# A nanobody against a DUF3386 family protein

An arginine projects from a β-strand of this target, a DUF3386 family protein from an Alphaproteobacteria bacterium, amid glutamates and threonines. What should a nanobody set against such a surface? Every structure and outcome here is computed, and none has been tested at the bench.

Target: MRASNLALIVGTALAITTAPAEAAWKSYISKTFGFSYEAPGEVKIETGASRGQIAGPQETISYVSTEDNIRYTVTVINFAQAQAESATILGETHFMYQEGKRVLMDTFARVEPGKDSVHGRKVTVDIPNNGGRSTAAFYFNKGYLIQLEATVLPANGDYQSPDPGRFIDSIAFSPARAGEGATELKLPE

Starting nanobody: QVQLQESGGGLVQAGDSLRLSCAASGRTSSIKAMGWFRQAPGKEREFVAASGLDELYADSVKGRFTISRNNAKNTVYLQMNSLKPEDTAVYYCVAAESWDSFFHGYNGGYAYWGQGTQVTVSS

Folding the sequences together gives this model.
Amino acid sequence: MRASNLALIVGTALAITTAPAEAAWKSYISKTFGFSYEAPGEVKIETGASRGQIAGPQETISYVSTEDNIRYTVTVINFAQAQAESATILGETHFMYQEGKRVLMDTFARVEPGKDSVHGRKVTVDIPNNGGRSTAAFYFNKGYLIQLEATVLPANGDYQSPDPGRFIDSIAFSPARAGEGATELKLPE
Amino acid sequence: QVQLQESGGGLVQAGDSLRLSCAASGRTSSIKAMGWFRQAPGKEREFVAASGLDELYADSVKGRFTISRNNAKNTVYLQMNSLKPEDTAVYYCVAAESWDSFFHGYNGGYAYWGQGTQVTVSS
């Protein structure tokens, strides 16, 4: 009788079948910039320039994918040659990101425990003009500002989706944390 | 500075089609994304479609609306088929200096907005 109820523990194998969303997610690694993350969809690359005043415009590289009405962006900004402190750059970035937006949550963030910790900020905002709800994290590591953002589009997006959090929390600054078969992010040509 | 000129709005019946156009002029070499938002009376402005690094649609218009661009003319089009009364709105063209700035604008420059064109769909 109780052994047949242990056959219902086979129902814990049903948790494996809940991974169709995980099958759509890929691991990405940047050996050049020293990070990895997970996101769904095909990644495309865009270059641009930052708008910060402390160090002036810096070249940006953005890795962008979209799935299920959520836009995922990882932006890399090189401040290694800037004469500004990392905390000042993080503060400017945090301030400028939330300017003109309704802040829903704003917390300190940390990746990698111990003395190798990478410190940053997480913020959730509502974007004006019904632009959606966005969760972002900003980290400064080894002269680079790494910005992650997941934006749920308002027309069709699910603000209760766990996927923005999964994306934001997937960031790692140790390449050994990248999953097996991680795709190496290309540099812009 | 970039200026946007929308056209193609009007009054139609449910089931009809319309094609919106938006031409950008001025310093257009910096524009990397173009698209459309709309605002119905008494409602918030909402995203409709964008073309740039990717092509995105609001679910309410997928399969009915198609965005396209002519980069040589710095023009974006919105082909709107099978129109419904719920599509009644002012449609705004948006042009942005990056994919990022089209949606919220911290990295990669500015987004520019047109004055809007009215689309009215009667039942």

Numbering runs sequentially along each chain, without an antibody scheme. Mutations are always in the binder, and each mutant is compared with the template, the best design so far.

## CDR2 and the neighbouring loops

Binder Asp59 hydrogen-bonds to target Asn69 and rests against Asn156. Binder Tyr57 has no steady partner, and Ser98 grazes target Glu46. Would you call Y57W, D59P and S98E a gain or a loss?

Prediction: a large loss, with no dependable binding pose. Proline cannot keep aspartate's side-chain hydrogen bond, and Glu98 may repel target Glu46.

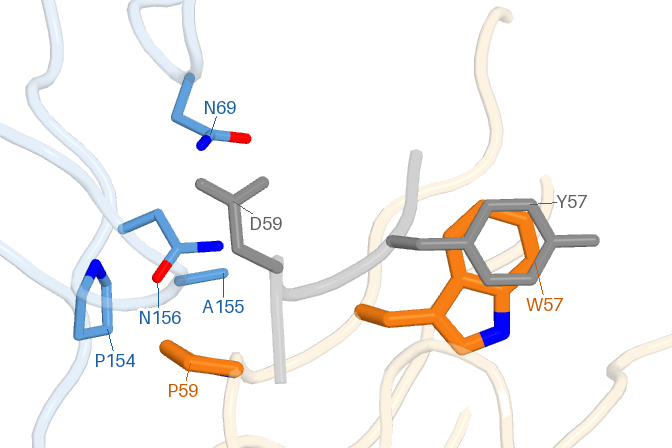
D59P and Y57W near target Asn69 and Asn156, with old side chains gray, new ones orange and target residues blue. These views use one predicted model apiece and draw its polar contacts as dashes; the text goes by what most predictions agree on, which may be fewer bonds.

Binder Lys32 hydrogen-bonds to the backbone of target Thr47. The binder's Leu53 lies against target Lys44, Glu46 and Val64, and Trp99 bonds through its backbone to Glu46. After K32R, L53F and W99Y, is binding more or less avid?

Prediction: far less avid, and the complex becomes uncertain. Even conservative exchanges alter shape, and phenylalanine may fit poorly where leucine sat.

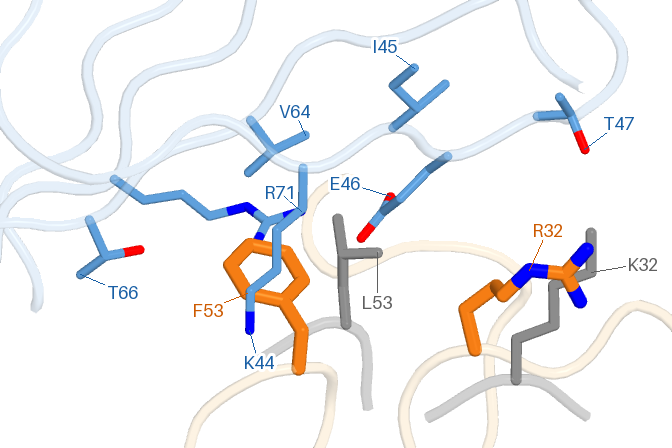
L53F and K32R beside target Lys44, Glu46, Thr47 and Val64.

D59S shortens the partner of target Asn69. F103L replaces a ring lying on target Arg71, and G105A adds a methyl where the backbone bonds to target Arg51. Do they favour or disfavour binding?

Prediction: they strongly disfavour it, leaving no reliable pose. Glycine permits backbone angles that alanine resists, which is one possible cause.

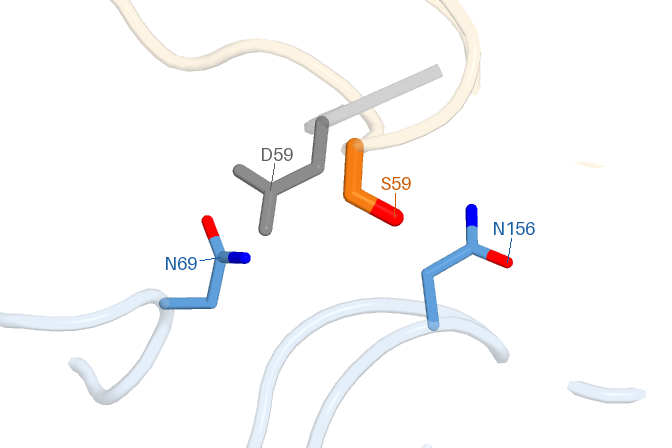
D59S with target Asn69 and Asn156.

## CDR3 and the face of the sheet

Binder Tyr106 touches target Met96 and Tyr97, its backbone bonding to Arg51. Binder Tyr110 only brushes Arg51, and Tyr57 has no regular contact. Gain, loss or no change from Y57I, Y106V and Y110E?

Prediction: gain, and this mutant becomes the template. Val106 nestles against target Tyr97, Phe138, Gln147 and Glu149, with a backbone hydrogen bond to Glu149. Binder Asp100 gains a salt bridge to target Arg71, and Asn107 bonds to target Ser62 and Thr75, while binder His104 and Gly105 lose their hydrogen bonds. A smaller side chain plausibly lets the loop reseat on the sheet. Ile57 and Glu110 make no steady contact, though they may contribute indirectly.

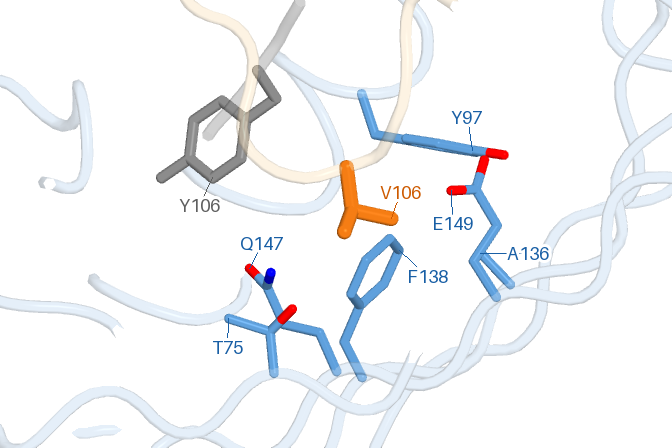
Y106V among target Tyr97, Phe138, Gln147 and Glu149.

## The flanking contacts

Binder Leu53 sits on target Lys44 and Val64, while Asp59 now hydrogen-bonds to target Asn69 and Asn156. Before we order L53D with D59A, does the pair hurt binding?

Prediction: yes, badly, and no convincing complex forms. Aspartate might seem suited to Lys44, but it gives up nonpolar contact with Val64, and alanine has no polar side chain for the asparagines.

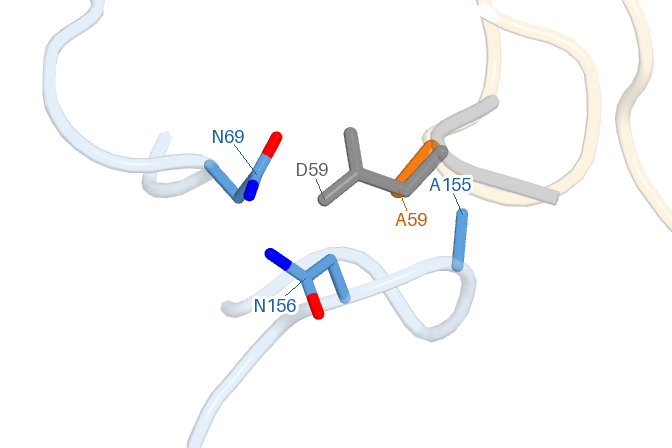
D59A near target Asn69, Ala155 and Asn156.

Binder Phe103 still leans on target Arg71, and Gly109 skims Arg51. How should F103E with G109E rank against the template?

Prediction: far below, without a settled pose. Nearby arginines do not guarantee salt bridges. The new acids may be costly to bury, or Glu109 may strain the loop.

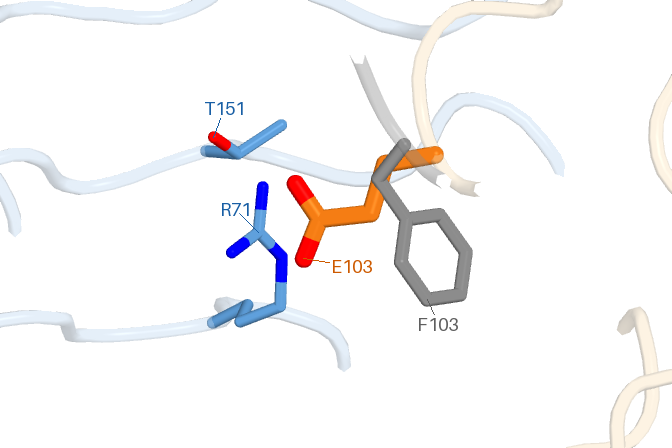
F103E beside target Arg71 and Thr151.

## The tip of CDR3

Binder Gly105 lightly touches target Arg71, Tyr97, Lys101 and Glu149, and Val106 sits between Tyr97 and the sheet. Is G105V with V106Y a gain or a loss, in your view?

Prediction: a heavy loss, with the pose in doubt. Tyrosine was accommodated in the starting design, but the reseated loop may lack room for it, especially beside a branched residue.

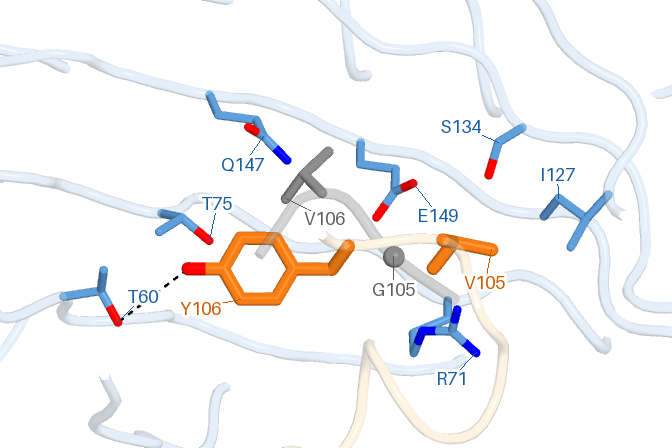
V106Y and G105V near target Arg71, Gln147 and Glu149.

Binder Asp100 pairs with target Arg71 but lies near the like-charged Glu149. The binder's Asn107 bonds to target Ser62, Thr75 and Gln147, next to Val106 on Tyr97. After D100S, V106Y and N107D, is binding tighter or weaker?

Prediction: much weaker, and no placement is trustworthy. Besides restoring the bulky tyrosine, this mutant removes the hydrogen-bond-donating amide at 107. Either could matter.

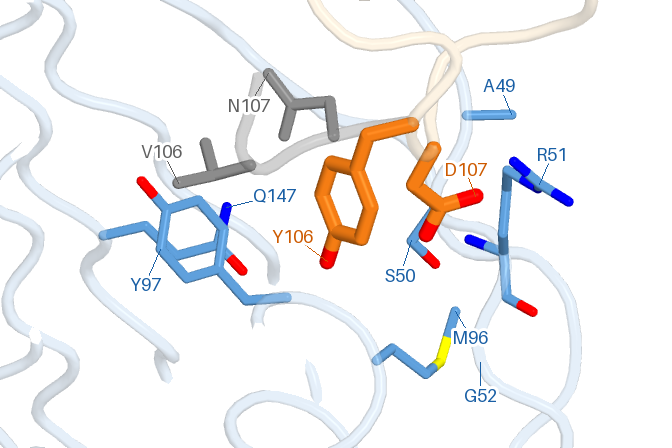
V106Y and N107D near target Arg51, Tyr97 and Gln147.

Binder Trp99 bonds through its backbone to target Glu46, while Gly105 and Gly108 only graze the target, the latter at Arg51. Do W99Q, G105W and G108Q favour binding?

Prediction: they disfavour it sharply, and the pose is unresolved. Light contact need not mean spare room, and these glycines may help the loop turn.

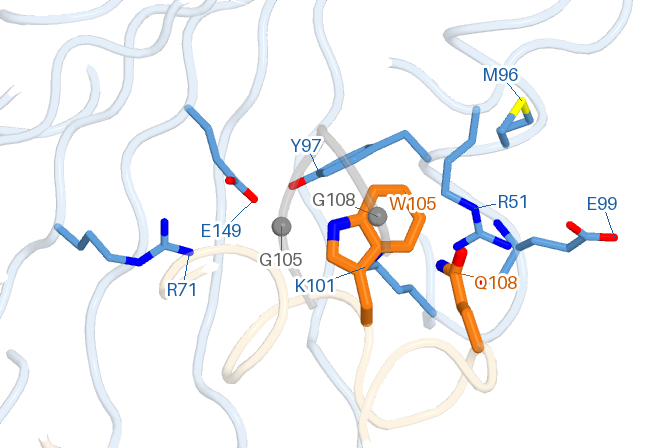
G105W and G108Q near target Arg51, Tyr97 and Lys101.

F103M exchanges the ring on target Arg71 for a flexible chain, and G105A slightly enlarges the residue skimming target Tyr97 and Glu149. Gain, loss or no change?

Prediction: a large loss, with no credible docking. G105A has now appeared in two such mutants, casting suspicion on it, although position 103 changes in both.

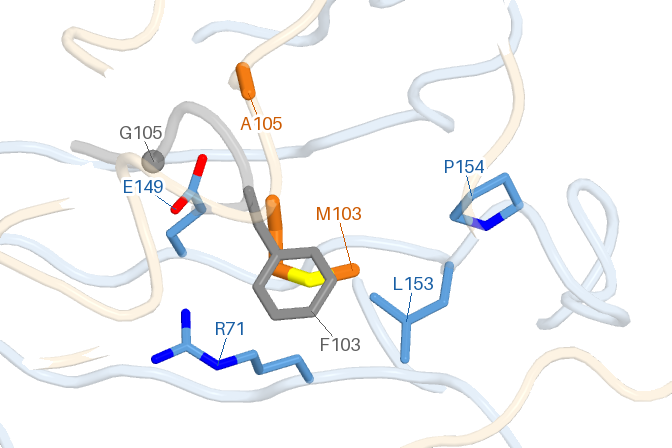
F103M and G105A near target Arg71, Glu149 and Leu153.

## Around target Arg71 and Glu46

D100V removes the salt bridge to target Arg71, along with the acid near Glu149. S101G trims a residue with no lasting contact. Would ordering this pair cost us binding?

Prediction: no, it helps, and both mutations enter the template. Val100 rests on target Thr73 and makes backbone hydrogen bonds to Glu46 and Arg71. The backbone of binder Trp99 also reaches Arg71, while Asn107 loses its hold on target Thr75. Relief of repulsion and better packing may outweigh the salt bridge, perhaps aided by glycine's flexibility.

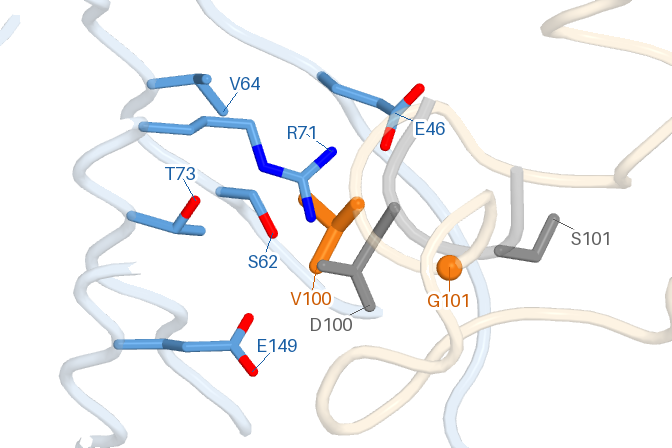
D100V and S101G near target Glu46, Arg71, Thr73 and Glu149.

Binder Leu53 retains its packing and backbone bond at target Lys44, whereas Asn107 now just brushes target Thr60 and Thr75. Where does L53P with N107S rank?

Prediction: far below the template, lacking a clear pose. Proline constrains the backbone and has no amide hydrogen, so it may disturb CDR2, though Ser107 cannot be cleared.

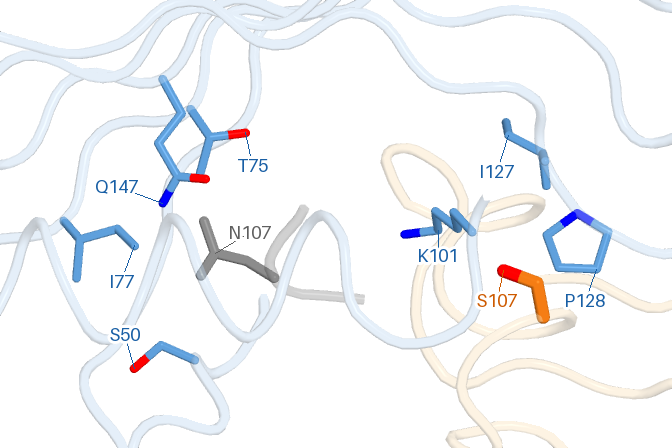
N107S near target Ser50, Thr75 and Gln147.

Binder Ser98 grazes target Glu46, and Val100 lies on Thr73. Would you judge S98P with V100Y a gain or a loss?

Prediction: a steep loss, with no firm arrangement. Proline or a crowded tyrosine could displace the backbone that bonds to target Glu46 and Arg71.

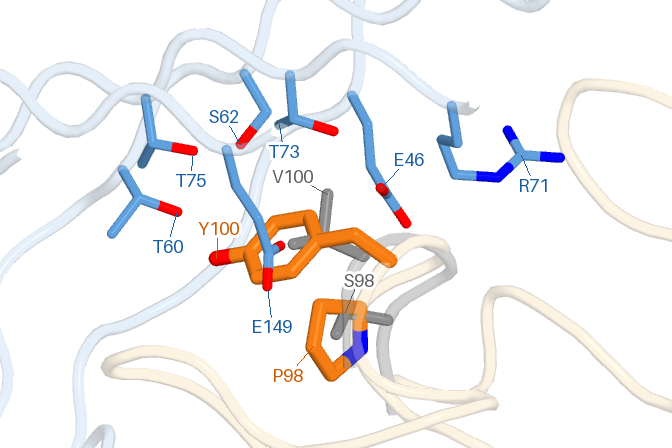
V100Y and S98P near target Glu46, Arg71 and Thr73.

## The rim of the site

Binder Leu53 covers target Val64, Asp59 rests on target Asn156, and Gly108 skims target Arg51. After L53G, D59L and G108R, is binding more or less avid?

Prediction: far less avid, with no believable pose. Glycine forfeits leucine's packing, and the new arginine may repel target Arg51.

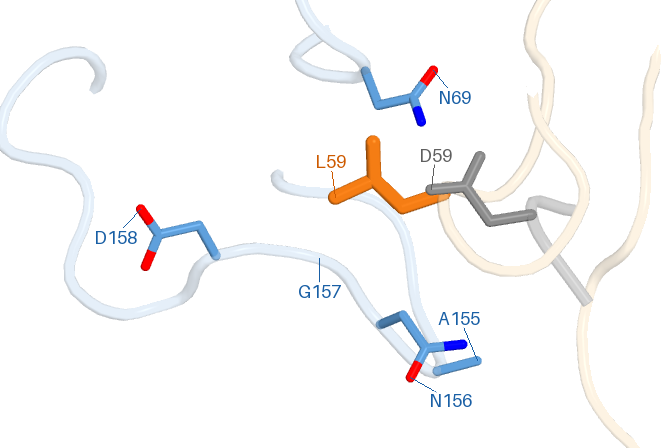
D59L beside target Asn69, Ala155 and Asn156.

Binder Phe103 now lies against target Leu153, with Gly108 still at the fringe of Arg51. Do F103G and G108S favour or disfavour binding?

Prediction: neither, so the template stays. Gly103 faintly touches target Ile127 and Gly131, and Ser108 has no steady partner. Binder Lys32 bonds to the backbone of target Thr47, and the binder's Phe102 backbone to Arg71, perhaps compensating. The ring appears dispensable here, so its removal alone is a doubtful explanation for earlier losses.

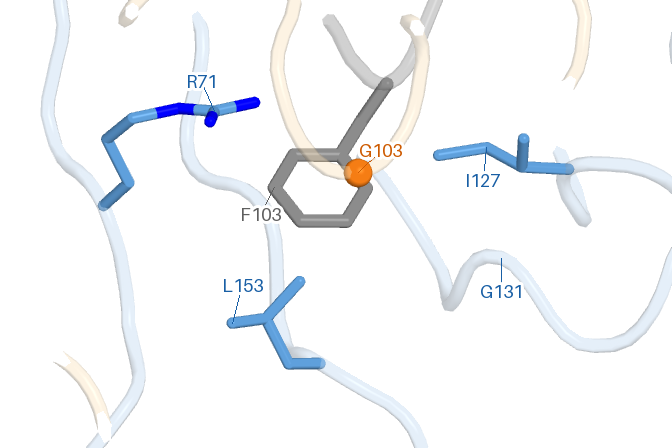
F103G near target Ile127, Gly131 and Leu153.

D59E lengthens the acid resting on target Asn156, and A111D adds a charge at a position without steady contact. Gain, loss or no change?

Prediction: gain, and both are kept. Glu59 scarcely reaches target Ala155, and Asp111 has no regular partner. Elsewhere, binder Lys32 meets target Glu46 and bonds to the Thr47 backbone, and the binder's Phe102 backbone bonds to Arg71. Similar bonds arose in the previous, neutral mutant, so the contacts do not explain this gain.

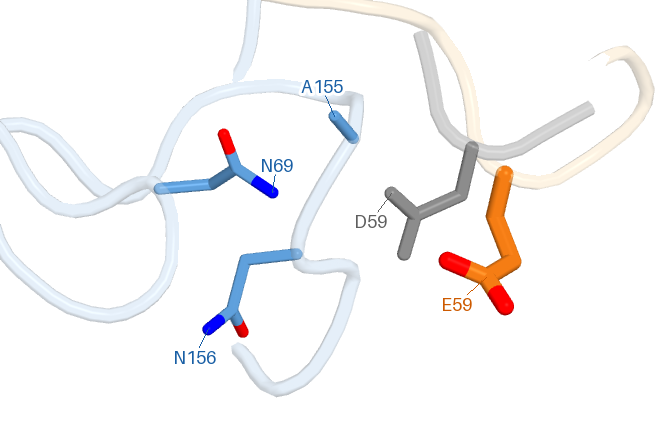
D59E near target Asn69, Ala155 and Asn156.

## What the target asks for

The best design carries Y57I, D59E, D100V, S101G, Y106V, Y110E and A111D. Its modelled interface is confident, and it is predicted to bind far better than the start.

Final nanobody: QVQLQESGGGLVQAGDSLRLSCAASGRTSSIKAMGWFRQAPGKEREFVAASGLDELIAESVKGRFTISRNNAKNTVYLQMNSLKPEDTAVYYCVAAESWVGFFHGVNGGEDYWGQGTQVTVSS

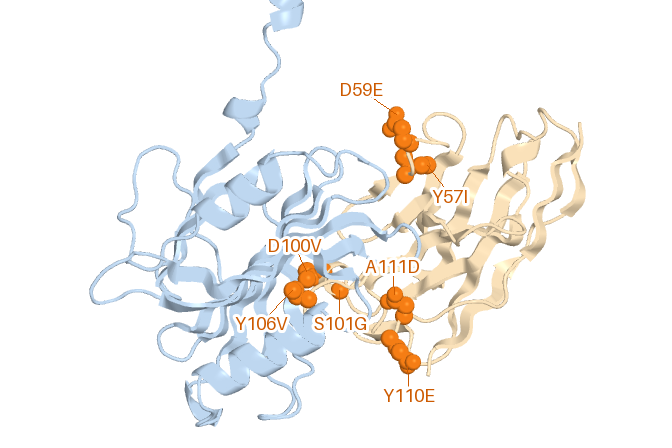
The final complex, with the target pale blue, the binder pale orange and side chains that differ from the start as orange spheres.

The predictions favour a CDR3 that offers its backbone to the target's charged residues: binder Trp99, Val100 and Phe102 to Arg71, the first two also to Glu46, and Val106 to Glu149. Compact nonpolar side chains suit 100 and 106, against target Thr73 and Tyr97 respectively. Binder His104 lies along target Lys101, Ile127 and Pro128, and the amide of binder Asn107 bonds to target Gln147.

Outside CDR3, they favour keeping binder Leu53 against target Lys44 and Val64, Lys32 by target Thr47, and an acid at 59. Position 103 and the small residue at 108 allow some latitude.

The changes to avoid appear to be any side chain at Gly105, aromatic bulk at 100 or 106, proline at 98 and replacement of Leu53. Since every mutant combines mutations, these remain inferences about individual positions.